Side-chain swaps in a minibinder against an archaeal DUF116 protein

The target is a DUF116 domain-containing protein from Archaea.

Target sequence: MSSTSKIKEYIAILADKTTHLDVAKTTQAIAKKFGLSDRLVNYTHIELRNKMNEFGYRRIPFKDRALFIPHCLKNSAKCKAPYGDEGLECQRCGKCQITDLIGLAKEIGYGYVFVCPGGSMVQKLVQKYKPKAVLGVCCYDEANMGFEKFYGTQIAPQAALLLYDGCKDTKANLIEVREKMMLIDKN

Starting binder: NFFERLFNSPNPRARYVAALALGVVDILSLIDPDVDPEEIFELLEEMYEEIGPEEFFEIIQELLERLQ

Computed backbone of the complex, before any changes:
Amino acid sequence: MSSTSKIKEYIAILADKTTHLDVAKTTQAIAKKFGLSDRLVNYTHIELRNKMNEFGYRRIPFKDRALFIPHCLKNSAKCKAPYGDEGLECQRCGKCQITDLIGLAKEIGYGYVFVCPGGSMVQKLVQKYKPKAVLGVCCYDEANMGFEKFYGTQIAPQAALLLYDGCKDTKANLIEVREKMMLIDKN
Amino acid sequence: NFFERLFNSPNPRARYVAALALGVVDILSLIDPDVDPEEIFELLEEMYEEIGPEEFFEIIQELLERLQ
């Protein structure tokens, strides 16, 4: 029997069981036993939360979605973009990934794109524009808080984790972000 | 661990695969305490080697959707 067939058999046996899943605590215990890094643990936790919200997210047309870009991606030494009432007003100079993310969002057709200094502005903009889905490029703690704040609302959340923790000059994996941006139900 | 090494790959699909594999181990271990996590990691590694990262990703995603 192939490994694929064995895995499918395990999942089929479990389909009849009902349980409340506390994945974060279980992941930590397994990571400790097998010597897995905190980076993999945190990434796994966020990707599972993405998966649990993906069905609702895929149903939302791109025009009703918001992309929230963290200002931490800016080139702190060279960025001359001003801050306005709705975040950093990127001038598309090309010295960091913010212009790439804005370009992707426009190409795909996202209805809203903002570059935010923090979560309080994200919440203000969500309240003002009422997108039906949000994708946040952010650190683990911000992603976790975002999933908690959108729980029980009509807004479908997704998160893409930054490659480096910190408050400036960080980076994102643009391929991962693009894949999450493009998640949509086919006709 | 194979999936820790896979997570450190520059390939974004490989990183997703590592996370999904750990997620499967977590869910199976939580639901059934008699499951041996080491055996599940070994089966997932064999599956990955047999079918490759893209098909592995698609199958695991489909299976996890059934548990929602």

All structures here are modeled, so every effect on binding is a prediction rather than a measurement.

The first mutant swaps the binder's F to K at position 7 and E to K at position 39. The starting design, our template, has no reliable placement on the target, so neither old residue has assignable contacts. The pair seems to hurt predicted binding and is dropped. The mutant has no reliable placement either, leaving the cause unclear.

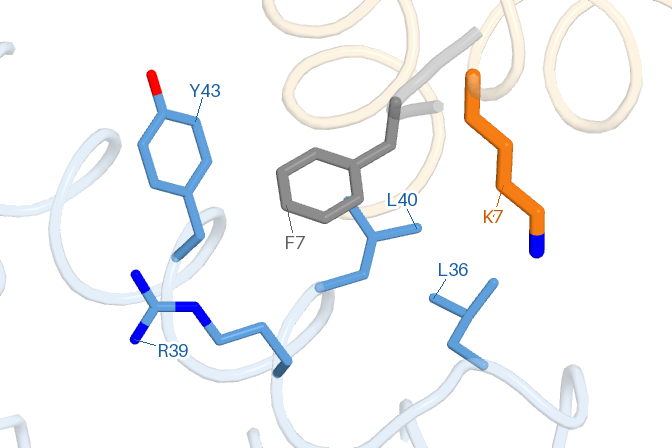
F to K at position 7 near target L36, R39, L40 and Y43, with the old side chain gray, the new one orange and target residues blue. Dashes in these pictures mark polar contacts in a single prediction; the text goes by what most predictions agree on, which may be fewer bonds.

Next come D to I at position 26 and I to R at position 31, again with no known contacts. With these built in, the target is expected to find the binder a tighter partner, and this mutant becomes the template. It now docks convincingly: I26 rests against target T27, I30 and L48, while R31 lies along target K17 and hydrogen-bonds to the backbone of L14 and A15. Shedding a charge beside greasy residues plausibly helps, though either swap could be responsible.

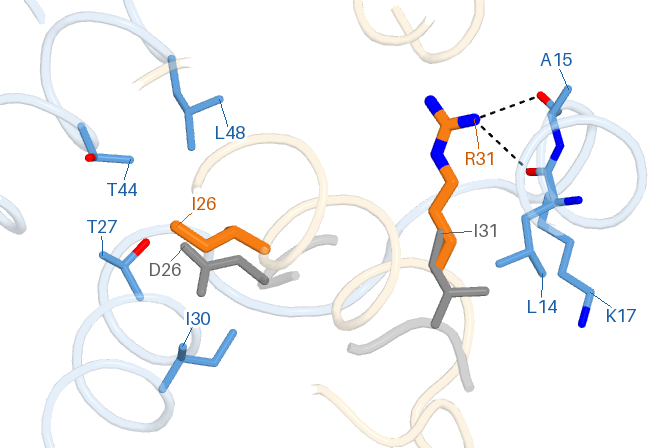
D to I at position 26 and I to R at position 31, with target L14, A15, K17, T27, I30 and L48.

Now take N to V at position 1 and E to W at position 4. N1 grazes target F34 and L36; E4 lies against target L36, S37 and L40 and hydrogen-bonds to S37. As I read the prediction, this is a large loss for binding. The binder no longer docks reliably, perhaps because tryptophan cannot reproduce glutamate's hydrogen bonds.

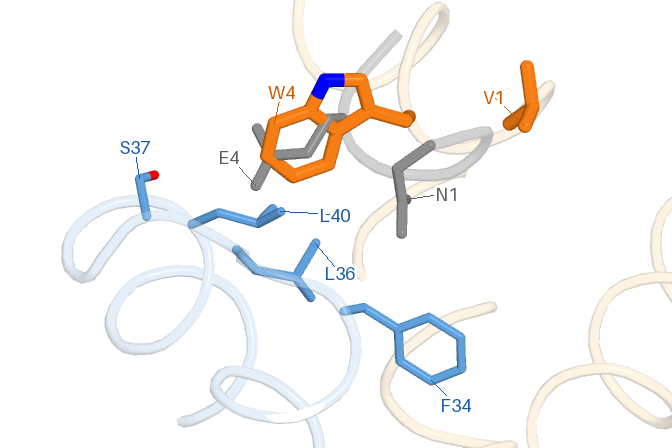
N to V at position 1 and E to W at position 4, with target F34, L36, S37 and L40.

Another mutant has V to T at position 35 and E to H at position 46. V35 brushes target L14, and E46 hydrogen-bonds to target S3. In terms of predicted binding, it is level with the template, which stays. T35 gains a hydrogen bond to target Y10 while H46 loses the one to S3, so the changes may cancel.

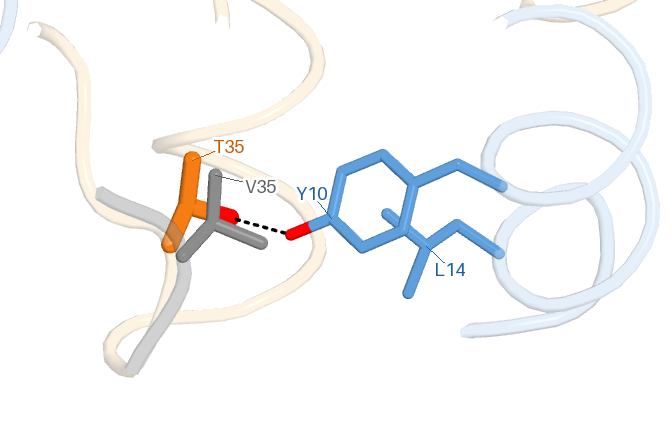
V to T at position 35, with target Y10 and L14.

Consider Y to R at position 16 and L to A at position 30. Y16 leans on target E47, and L30 on target T19, L21, V23 and T26. The pair seems to help predicted binding greatly and is carried forward as the template. R16 forms salt bridges with target E47 and E179 and lies against Y43, E176 and K180, despite that lysine's like charge. A30 keeps only target V23 and T26. Arginine probably suits the acidic patch, and alanine may ease crowding, but their shares cannot be separated.

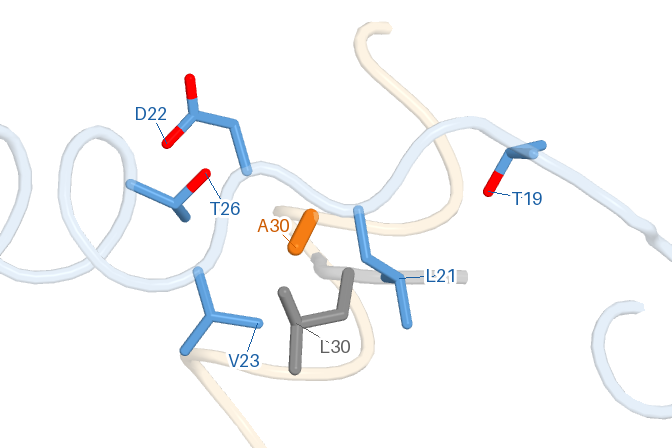
L to A at position 30, with target T19, L21, V23 and T26.

The next swaps are V to F at position 24, which has no lasting target contact, and L to K at position 43, which touches target K6. The model has the target finding this a much looser partner. F24 reaches target I11 and K43 moves to target I7, while binder I40 loses I7 and binder F41 loses target I30. Added bulk or charge may unseat the neighboring nonpolar contacts.

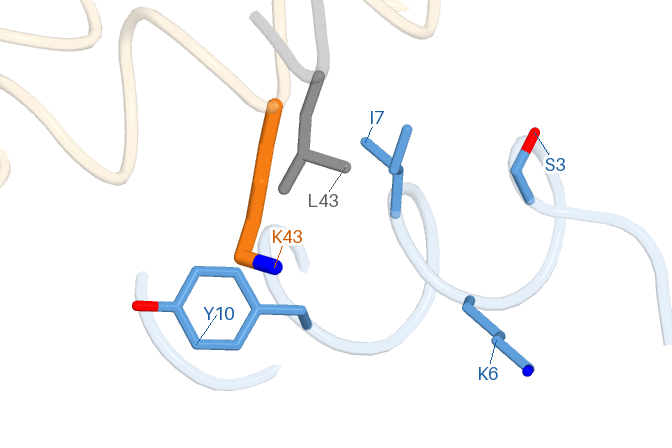
L to K at position 43, with target S3, K6, I7 and Y10.

Then come A to T at position 30 and M to L at position 47. A30 sits against target V23 and T26, and M47 against target T4. I read this as a large predicted loss. T30 meets target L21 and hydrogen-bonds to T26, and L47 adds target S3 and I7, but binder P12 loses its backbone hydrogen bond to target N173. The branched side chains may shift the whole binder.

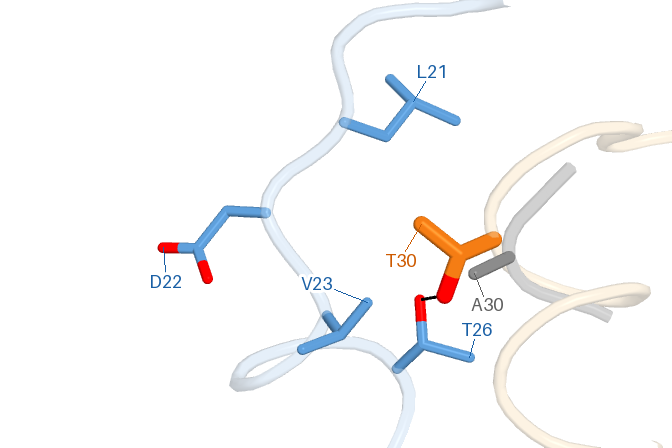
A to T at position 30, with target L21, V23 and T26.

The following mutant carries N to S at position 1 and R to E at position 66. N1 rests on target L36, and R66 skims target I11. For computed binding, it is a step backward from the template. S1 makes no persistent contact and E66 still skims I11, so the lost L36 contact or the charge reversal could be the cause.

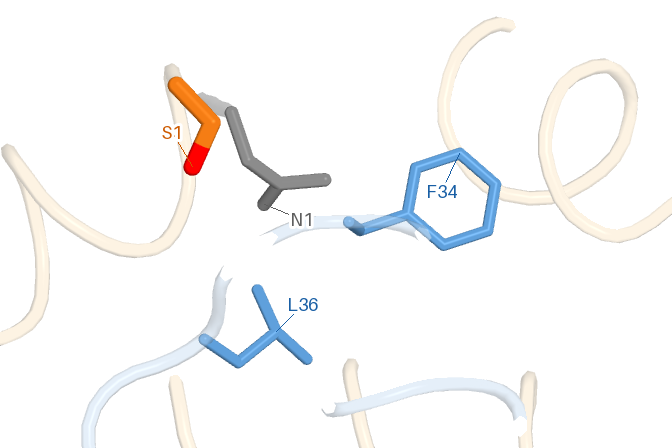
N to S at position 1, with target F34 and L36.

Here D to N at position 32 accompanies L to K at position 43. D32 touches target L14 and forms a salt bridge with K17; L43 touches target K6. These swaps seem to hurt modeled binding. N32 hydrogen-bonds to the target's L14 backbone and stays beside K17, while K43 lies on target I7 and Y10. Giving up the salt bridge is a plausible cost, though K43 may contribute.

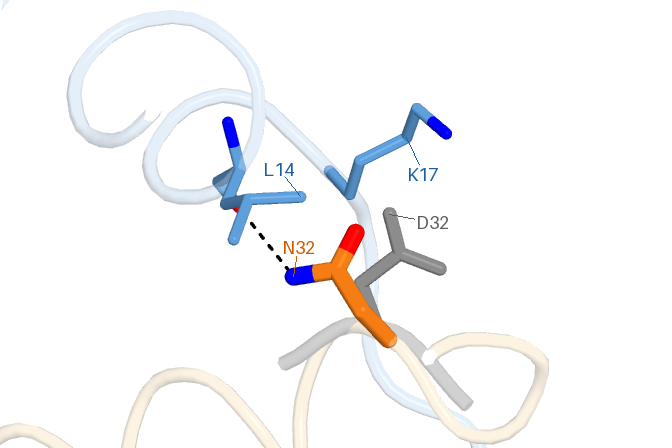
D to N at position 32, with target L14 and K17.

Take P to V at position 37 and F to E at position 41, where both old residues cover target I30 and F34. The target is predicted to find this an essentially unchanged partner, and the template stands. V37 touches target K33 and F34, and E41 keeps F34. Binder I26 picks up target I30 and binder F3 picks up F34, which may compensate.

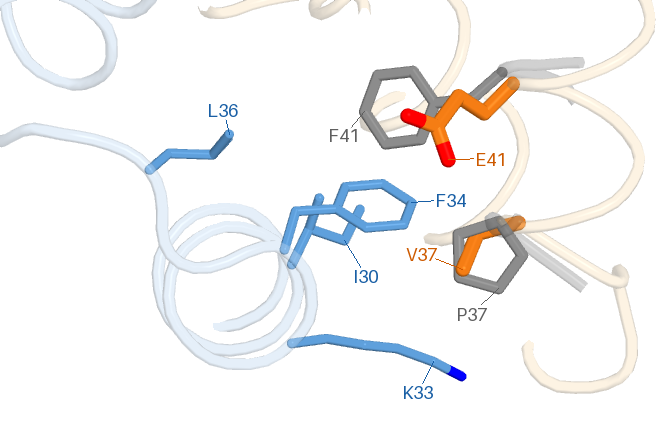
P to V at position 37 and F to E at position 41, with target I30, K33 and F34.

Next are I to N at position 26, which contacts target T27, and A to N at position 30, beside target V23 and T26. The way I see the model, binding suffers badly. N26 hydrogen-bonds to target T27 and N30 to the backbone of target H20. Amides are costly to strip of water, and these bonds probably fail to repay that on a largely nonpolar surface.

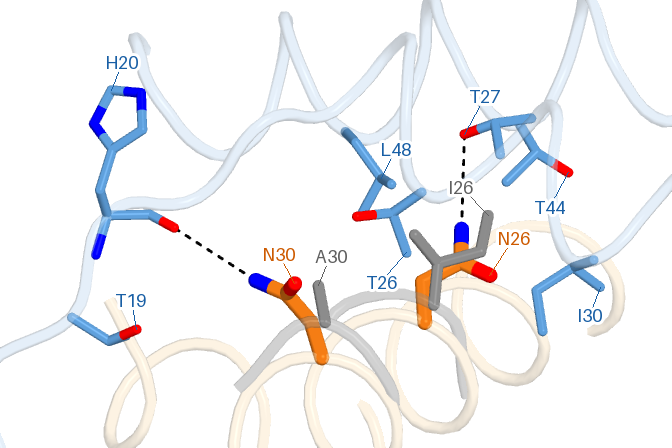
I to N at position 26 and A to N at position 30, with target H20, T26 and T27.

Another pair is E to Y at position 38 and L to R at position 67. E38 lies against target F34, and L67 against target I11. Predicted binding falls far behind the template's. Y38 keeps F34 and hydrogen-bonds to the backbone of target K33, but R67 has no lasting contact. Uncovering the hydrophobic I11 is a likely cost.

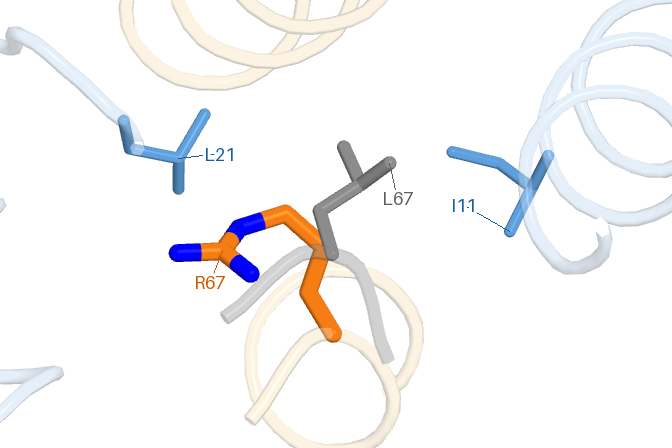
L to R at position 67, with target I11 and L21.

Now try L to V at position 22 and E to R at position 39. L22 nestles among target L36, L40 and T44, while E39 grazes target Y10. The swaps seem not to matter for predicted binding and are not kept. V22 holds the same contacts, suggesting that a smaller aliphatic residue suffices. R39 comes near the like-charged target K6 with no evident net penalty.

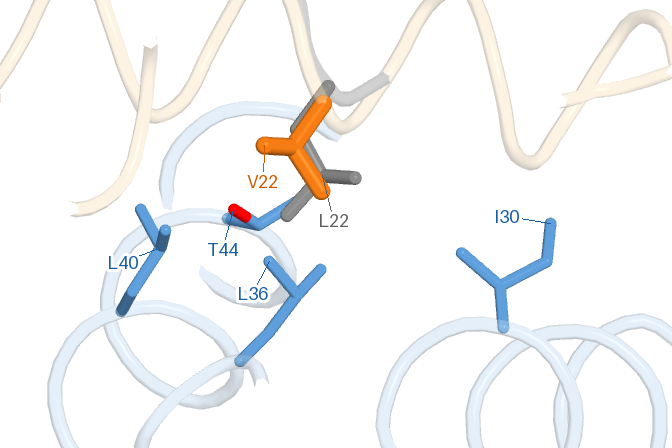
L to V at position 22, with target L36, L40 and T44.

Then we have F to R at position 7 and Q to P at position 61. F7 lies across target R39, L40 and Y43, and Q61 hydrogen-bonds to target K51. The target should, by prediction, find this a far looser partner. No dependable docking remains. Arginine may be repelled by target R39, and proline may distort the binder's fourth helix.

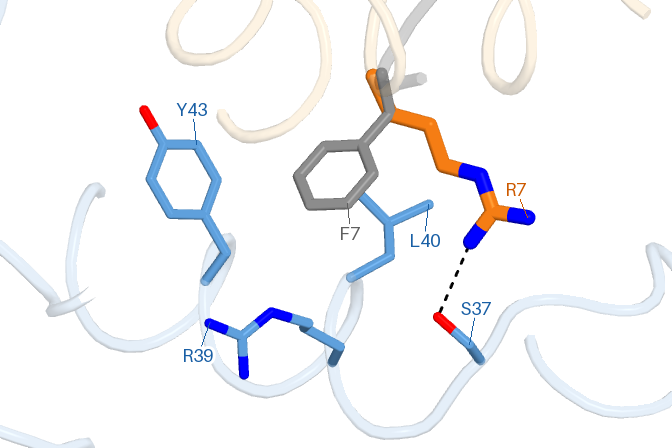
F to R at position 7, with target R39, L40 and Y43.

Consider A to F at position 30 and D to E at position 32. A30 faces target V23 and T26; D32 touches target L14 and pairs with K17. To my eye, the prediction is a heavy loss. F30 adds target L21 and D22, but E32 merely brushes target I13, and binder R15 loses its salt bridge to target E176. The ring may prop the surfaces apart, and keeping the charge at 32 does not keep the K17 bridge.

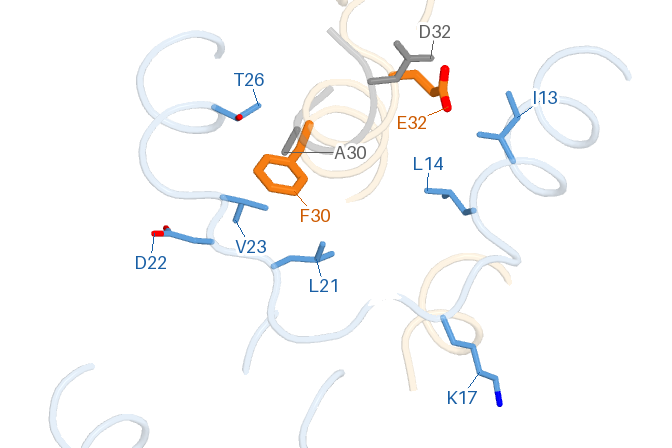
A to F at position 30 and D to E at position 32, with target I13, K17, L21, V23 and T26.

The next mutant has N to Y at position 1, which touches target L36, and L to F at position 22, which contacts target L36, L40 and T44. In computed binding, it is a long step backward. Y1 moves to target F34, and F22 adds target T27, I30 and V41, while binder R15 again loses target E176. Since valine appears tolerated at 22, phenylalanine may overfill the pocket.

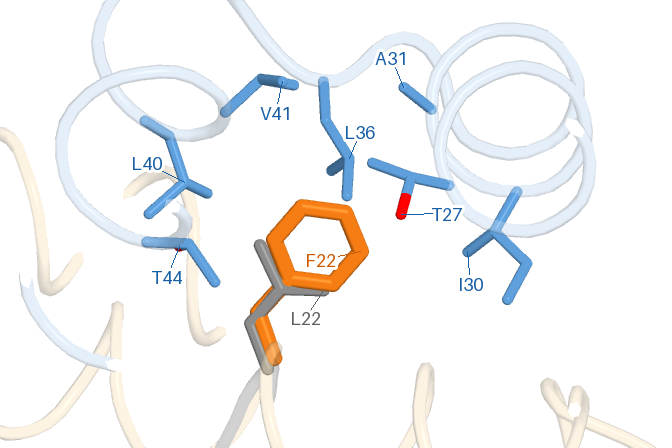
L to F at position 22, with target T27, I30, L36, L40, V41 and T44.

Here F to W at position 7 joins R to E at position 13. F7 covers target R39, L40 and Y43, and R13 forms a salt bridge with target E179. The pair seems to hurt predicted binding severely. W7 keeps the same neighbors, but E13 now faces E179 with a like charge. Repulsion is the likelier explanation, although binder E4 also loses its hold on target S37.

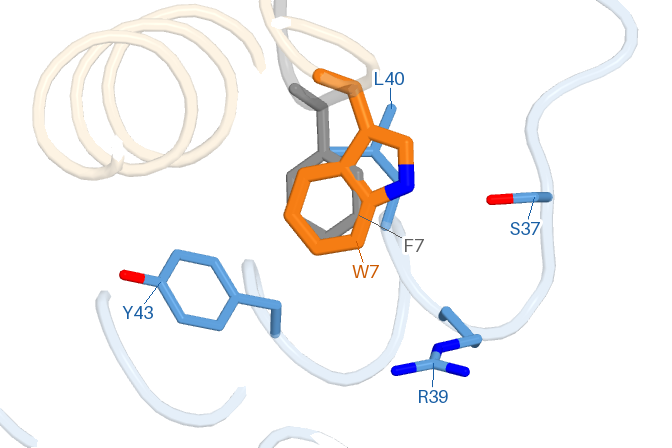
F to W at position 7, with target S37, R39, L40 and Y43.

Now take S to R at position 29, which skims target T26 and I30, and L to E at position 43, which touches target K6. The target is expected to find this a looser partner. R29 settles against target T26 and I30, while E43 forms a salt bridge with target K6 and hydrogen-bonds to S3. These attractive contacts do not explain the decline, though binder L63 loses target I7.

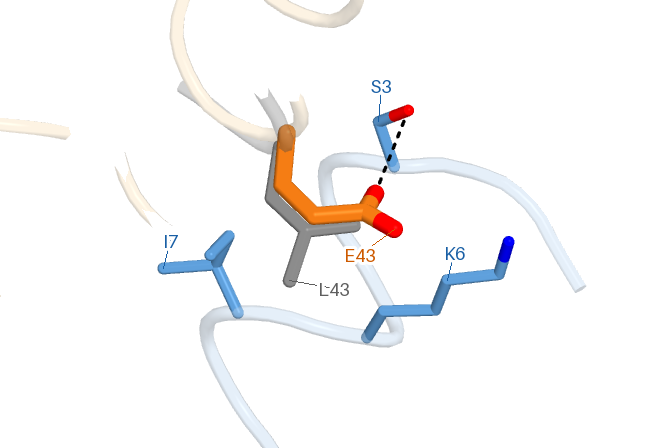
L to E at position 43, with target S3, K6 and I7.

The best design overall carries Y to R at position 16, D to I at position 26, L to A at position 30 and I to R at position 31. It docks confidently and is predicted to bind far better than the start.

Final binder: NFFERLFNSPNPRARRVAALALGVVIILSARDPDVDPEEIFELLEEMYEEIGPEEFFEIIQELLERLQ

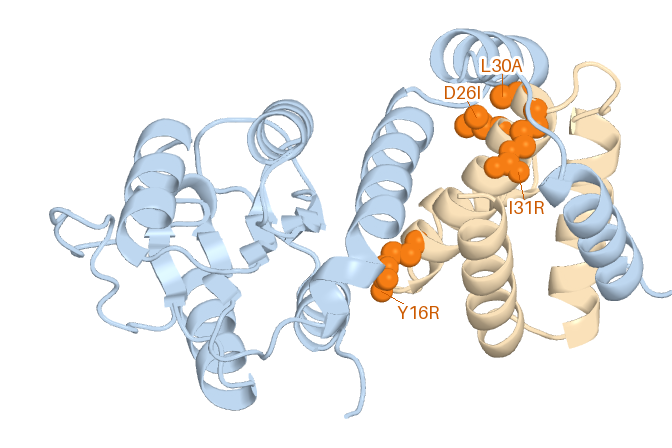
The whole final complex, with the target pale blue, the binder pale orange and side chains that differ from the start as orange spheres.

Because the swaps come in pairs, preferences at single positions are inferences. The predictions favor positive charge at binder positions 13, 15 and 16, facing target E47, E176 and E179. They favor aspartate at 32 for target K17, arginine at 31 for the L14 backbone, and glutamate at 4 for S37.

For the target's nonpolar surfaces, they favor close-fitting side chains on the binder: phenylalanine at 7 against L40 and Y43, leucine or valine at 22 among L36, L40 and T44, isoleucine at 26 beside T27, alanine at 30 against V23 and T26, and leucine at 67 on I11. Binder positions 35, 37, 41 and 46 appear more forgiving.

The predictions argue against anything larger than alanine at binder position 30, an aromatic ring at 22, an acid at 13, and charge at 7, 43 or 67. Extra contacts alone are a poor guide, since several mutants gain them and are still predicted to bind less well.